The target is a bacterial protein of the phage Gp37/Gp68 family, possibly a single domain of it. Its site is a largely hydrophobic surface of strands and adjoining loops, with charged residues at the rim.

Target sequence: MSTKIEWTTETWNPVTGCTQLSAGCANCYAKTIALQMQKNGVRKYMNGFTVTMHEYTLNMPRLLREPSFIFVCSMSDLFHKDVPFEFIDKVMAVIRSTPRHTYQILTKRAERMAEYFATRAIPANVWLGVTVEVPSVKYRIDCLRNLPASIRFLSCEPLVEDLGELDLTNIDWVIVGGEHAINARPMKEEWVLSIKEQAEKQGALFFFKQWGSIGSDGVYRSVERNGSELQGKTYKAMTTVNRHTLFG

Starting nanobody (VHH): QVQLVESGGGLVQAGASLRLSCAASGSTKEFLLSVMGWYRQAPGKQRELVAAIMPLSGITNYADSVKGRFTISRDRAKNMVYLQMNSLKPEDTAVYYCNFALPILGRIEKSWGQGTQVTVSS

Predicted complex (target, then binder):
């Protein structure tokens, strides 16, 4: 392939580490990976899963010449209480300086996110989202819905309870997935279909990511074997994602 | 599930122009959130990306072989994507495919049309 078009998906982890906040954190995949990377002597993970800012990584998006979609802090939470607003300002400065890129930022710390943006403009190239795994954290949606981001989204992953009624006012996109863990909690199809129906009625895009480690039939299998089929539709039409960038 | 239908292909002489169209059905939000692209596949070759347009920003990328000759555009009201192909060359002969690519937190979901044939005679 001699001719190359360069848009890609990437991850960018200027922060690593986190602390548990809600029921969705119980079987944290990021913690397992961070501790393994620490054992292997990887510089970014020298402090294991302790919240750590990596200033040397701030310039990485500027080095990506072609437009990219960048998932920020895939192994952490940018709005963690131990991440100073001054460091988030540095991250946002990089984002503003690279308007060719689109940044997807997901947080479980919705109140701190809202506090940060109460006095700061949201860059036009940022898509903001909150994680909603259980009904007790549905208030996170309220923290998000009126922020003036270009796109506001929900990640219902891992979905570990029926969320019941959802007010999706000003929410553009809802992503649903099951838990990926040895001790995964099962996700029931009726919970997923309820979210799908509510998203469609309220004008949000619905995306079903995967069943996770417990399939639609209740059986523990690899995530790949349990798949991503919902009501006969398969959401598994992805090209190969750069696996290195998922941990970087 | 979005479905993509291409049209506008045909047989033309070198130097001519064609305009390909892609109609997208399904959620308007998926159209707005996706990277829209045109790919082509010549006989015996791998499918290659020709042009792409980023969601919201509208920033475009082109393969070097088509820069200055091809223009990708979209009509949000009609859920349409276009490829204006000028100064066509025999090496542009291929099946052209419309593509949606939805970026999902470090992953991509791609949807494809069935393709439309473009043949450029010398």

Numbering runs sequentially along each chain and follows no antibody scheme. All structures and outcomes here come from computation, not from measurements of binding. Each candidate is made from, and compared with, the best design so far, called the reference.

M54V/I104W is predicted to impair binding severely. In CDR2, M54 spans target W7, P67 and F69, whereas the shorter valine reaches only W7. In CDR3, tryptophan keeps the contacts of I104 with target W173, I175 and F207 and adds K209, while binder E109 loses F207. Either lost reach or excess bulk could be responsible.

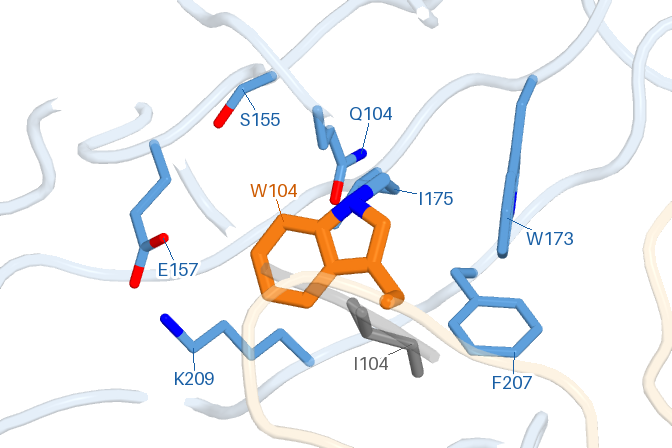
I104W near target W173, I175, F207 and K209, with the old side chain gray, the new one orange and target residues blue. Here and below, any dashes link polar atoms that lie close in one sampled model; the description keeps to bonds found in a majority of the models.

I59G greatly underperforms in silico. This CDR2 isoleucine rests against target R100, and glycine makes no persistent contact. Lost packing, perhaps together with a more flexible loop, probably explains the cost.

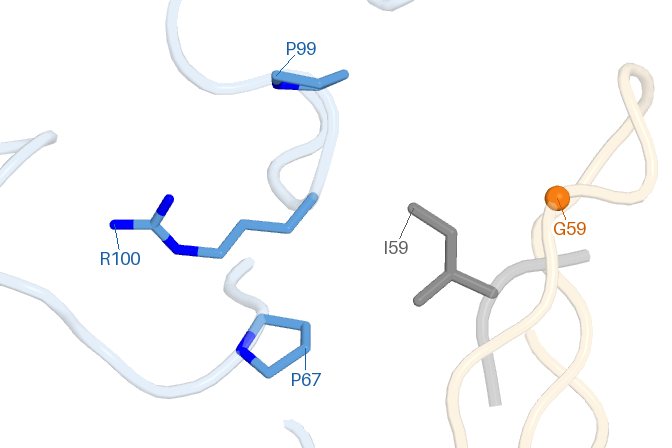
I59G beside target P67, P99 and R100.

I59F/L102G is a much poorer predicted binder. The mutations enlarge the side chain facing target R100 and remove the CDR3 leucine covering target W173 and L205. The candidate cannot be placed reliably on the target, so its contacts are unknown.

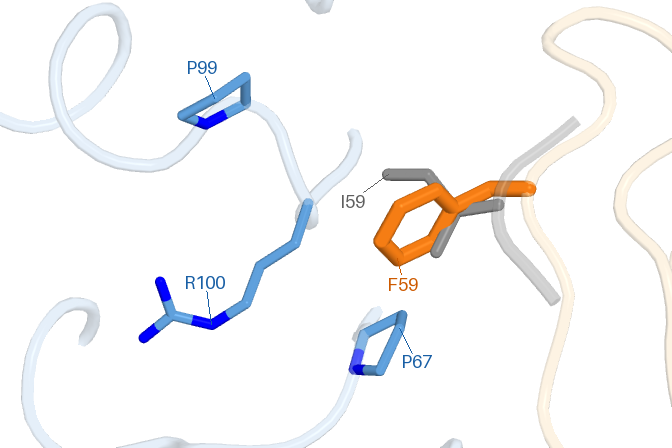
I59F, superposed on the reference pose, near target P67, P99 and R100.

E30S/P103T outperforms the starting design in silico and becomes the reference. In CDR1, serine keeps the contact of E30 with target L205. In CDR3, threonine retains both the contact of P103 with target F69 and its backbone hydrogen bond to target Q104. Binder I59 gains target W7 and binder I104 gains F153, although binder L105 loses packing against Q104 and I175. Removing a charge beside a hydrophobic residue or relaxing the loop may help, but the effects cannot be separated.

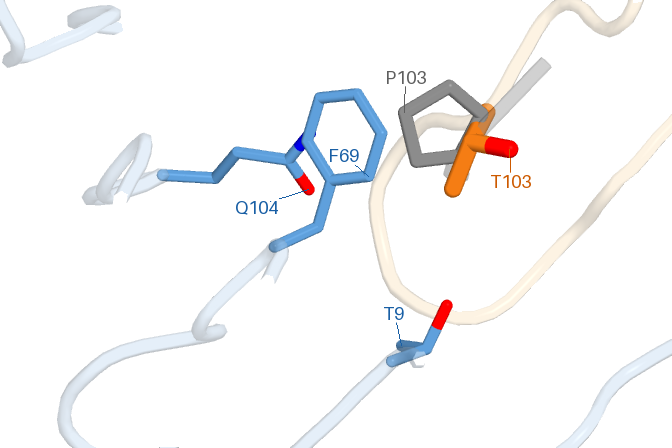
P103T with target T9, F69 and Q104.

With T60I/G106R, predicted affinity is lower. T60 in CDR2 only grazes target W7 and P67, and isoleucine makes no lasting contact. Arginine in CDR3 preserves the backbone hydrogen bond from G106 to target T239 and reaches target F71 and L246, but brings positive charge close to target K209. Repulsion or the loss of glycine may outweigh the added packing, and T60I could also contribute.

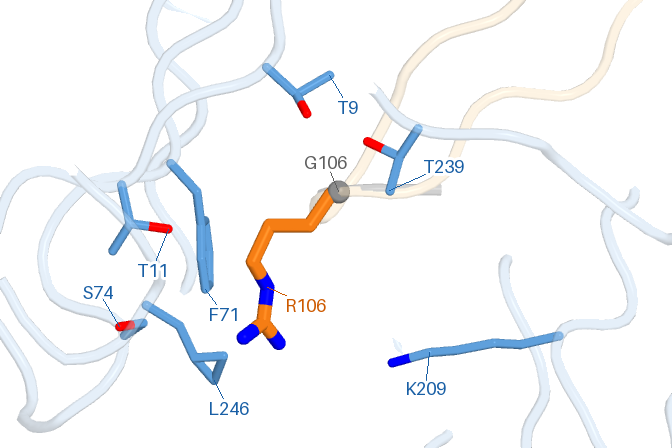
G106R among target F71, K209, T239 and L246.

R107E is predicted to improve binding and is carried forward. The CDR3 arginine contacts target F207, K209 and A237 and hydrogen-bonds to Q210, but shares the charge of K209. Glutamate gives up A237 and Q210, keeps the other contacts and forms a salt bridge with K209. Replacing repulsion with attraction is the likely benefit.

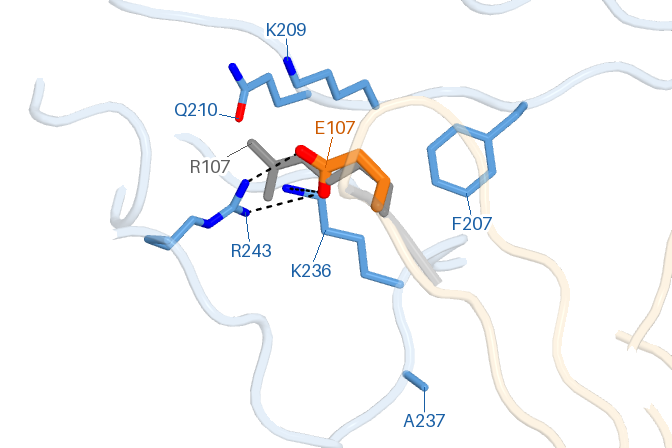
R107E near target F207, K209, Q210 and A237.

L33Y/I108P sharply lowers predicted affinity, and no dependable binding arrangement emerges. In the reference, L33 of CDR1 nestles among target W127, I151, W173 and L205, while I108 of CDR3 makes a main-chain hydrogen bond with target A237. Tyrosine may crowd the hydrophobic cluster, and proline, which lacks an amide hydrogen, may disturb the backbone pairing.

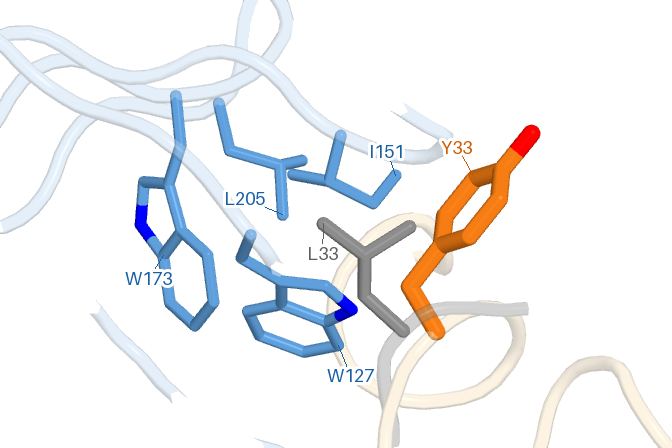
L33Y, overlaid on the reference pose, among target W127, I151, W173 and L205.

K29L leaves predicted binding essentially unchanged and is not retained. In CDR1, leucine still touches target D172 and L205 but cannot form the lysine's salt bridge with D172 or its hydrogen bond to the target G203 backbone. Binder I104 gains target F207. The lost polar bonds appear dispensable, perhaps because water competes for them.

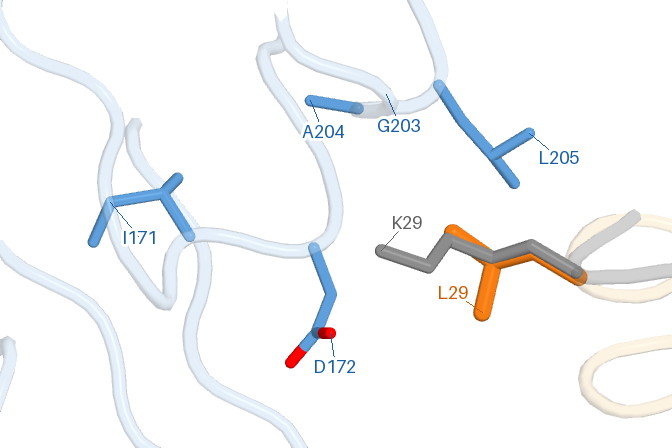
K29L beside target D172, G203 and L205.

G106F is a poorer predicted binder. Glycine only brushes target T9 and F71, whereas phenylalanine lies against T9 and E10. Meanwhile, binder L33 loses target W127 and L205. Together with the arginine candidate, this suggests that a large side chain here is accommodated at a cost elsewhere.

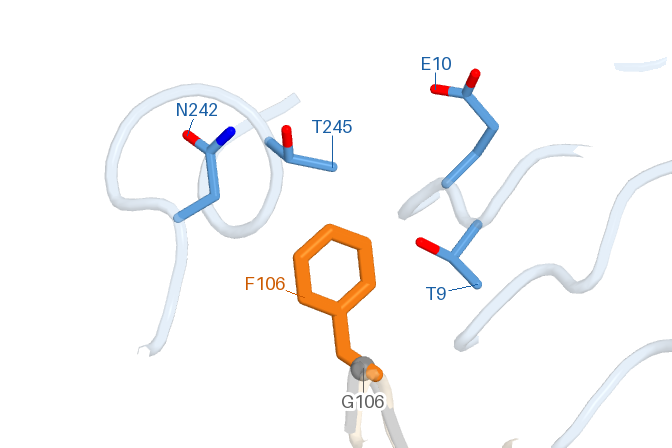
G106F near target T9 and E10.

S27D is predicted to diminish binding. This CDR1 position has only marginal contact, with target L205 as serine and with L205 and F206 as aspartate. Elsewhere, binder K29 and E107 lose packing against target D172 and F207, respectively, while binder P55, I104 and I108 gain contacts. These mixed changes do not clearly explain the result.

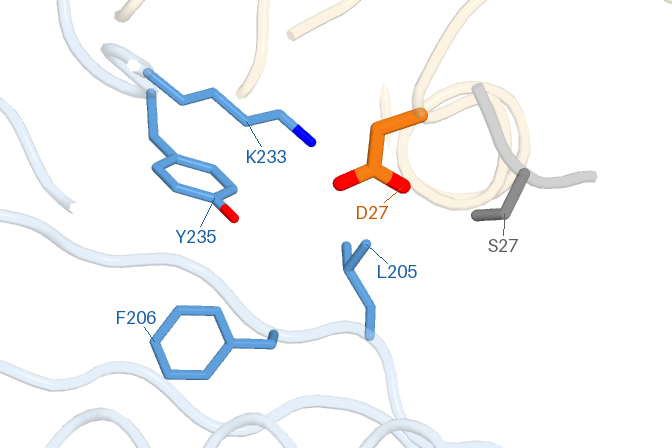
S27D near target L205 and F206, with the old binder superposed on the new pose.

L105K/I108V falls far below the reference in silico and yields no trustworthy pose. L105 of CDR3 ordinarily sits against target F71, L106 and F153, with a backbone hydrogen bond to target Q104. Burying a lysine there would plausibly be costly. Valine could in principle keep the main-chain bond from I108 to target A237, but its effect is not isolated.

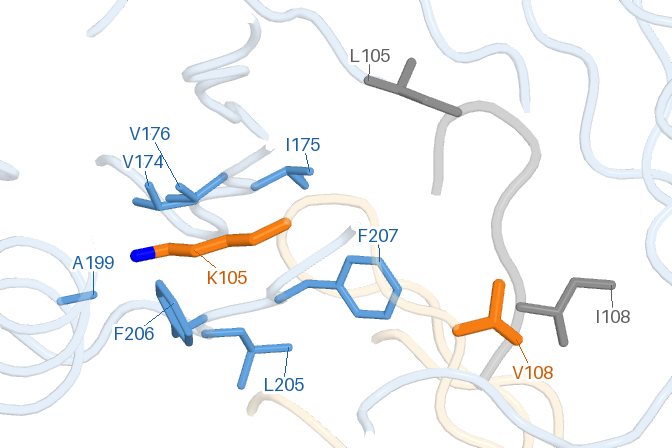
L105K/I108V, laid over the reference pose, with target I175, L205 and F207.

For I104S/E107L, predicted affinity is much lower. Binder I104 contacts target W127, F153, W173 and I175, whereas serine meets only F207. Leucine at 107 forfeits the salt bridge and scarcely reaches target T9 and K209. New contacts from binder L102 and L105 apparently cannot offset the combined loss of hydrophobic packing and charge pairing.

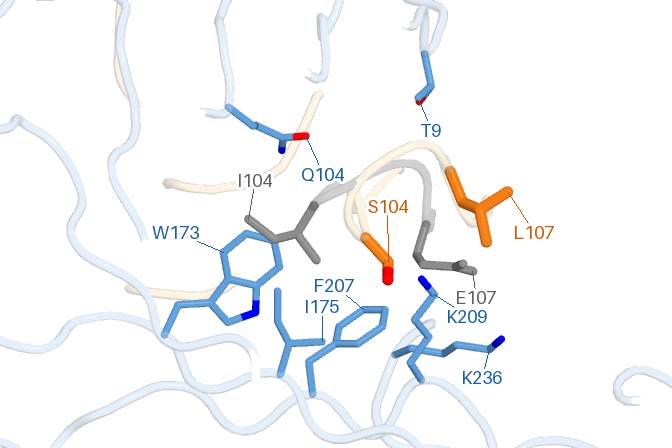
I104S/E107L with target W173, I175, F207 and K209.

N61Y/E109Y is predicted to boost binding and becomes the reference. In CDR2, N61 hydrogen-bonds to target E66 and touches P67, while tyrosine lies against K4 and E66. In CDR3, position 109 exchanges target Y235 for F207 and K236. The nanobody also repositions: its K29 loses target D172 and G203, its T28 gains Y235 and a hydrogen bond to the F206 backbone, and its S30 hydrogen-bonds to W173. The gain may come from either aromatic ring or from this rearrangement.

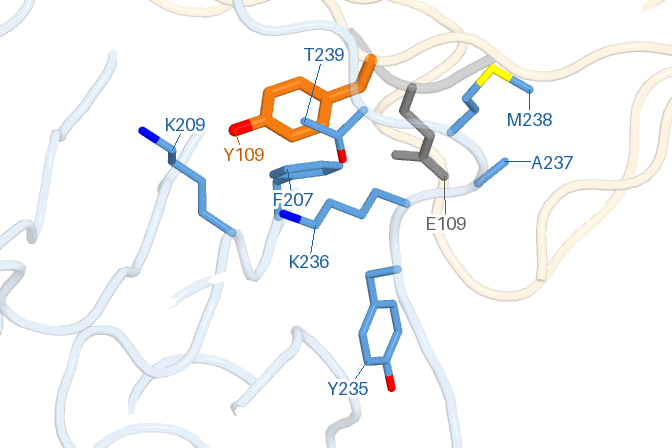
E109Y near target F207, Y235 and K236.

L102Q markedly underperforms in silico. The CDR3 leucine bridges target W173 and F207, but glutamine retains only F207. Binder S30 also loses its hydrogen bond to the target F206 backbone, although binder L49 gains target E6. A polar amide seems ill suited to this aromatic patch, consistent with the result for the candidate containing L102G.

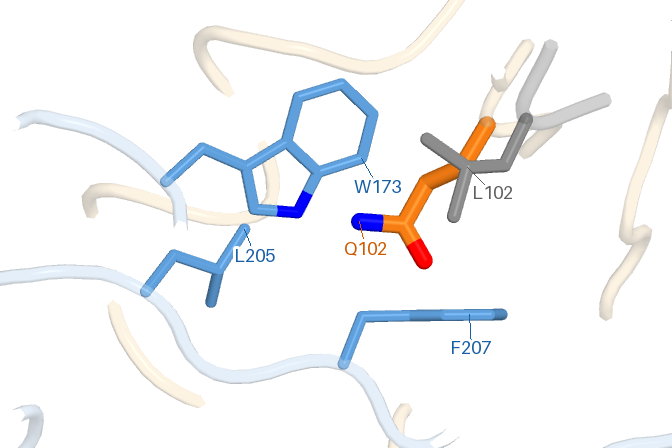
L102Q beside target W173, L205 and F207.

The best design overall carries E30S/N61Y/P103T/R107E/E109Y. It is a far better predicted binder than the starting nanobody, and its interface is modelled with confidence.

Final sequence: QVQLVESGGGLVQAGASLRLSCAASGSTKSFLLSVMGWYRQAPGKQRELVAAIMPLSGITYYADSVKGRFTISRDRAKNMVYLQMNSLKPEDTAVYYCNFALTILGEIYKSWGQGTQVTVSS

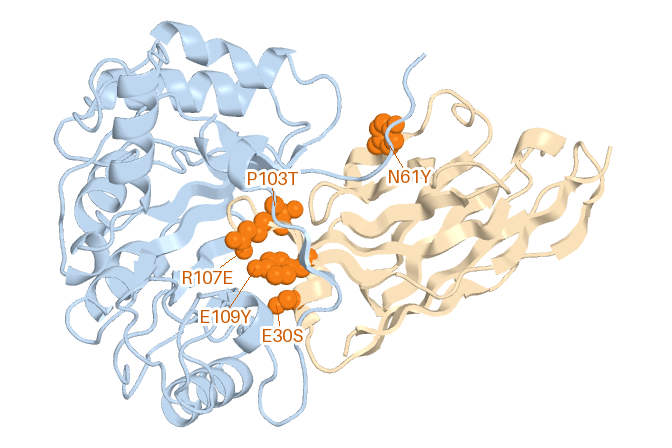
The final complex, with the target pale blue, the binder pale orange and side chains that differ from the start as orange spheres.

The predictions favor a binder that covers this target's hydrophobic surface with medium-sized nonpolar side chains. Binder L33, L102, I104 and L105 engage the patch formed by target F71, W127, F153, W173, L205 and F207, while binder M54 and I59 cover target W7, P67, F69 and R100. Single mutations support L102 and I59 directly; evidence for the others comes from contacts and paired mutations.

At the rim, the models favor an acidic residue at binder position 107, which finally pairs with target K209 and R243. Serine at 30 with threonine at 103, and tyrosines at 61 and 109, are supported as pairs, whereas the lysine at 29 appears optional. The predictions argue against polar residues or large size changes in the hydrophobic core, bulky replacements for binder G106, aspartate at binder position 27 and positive charge beside target K209.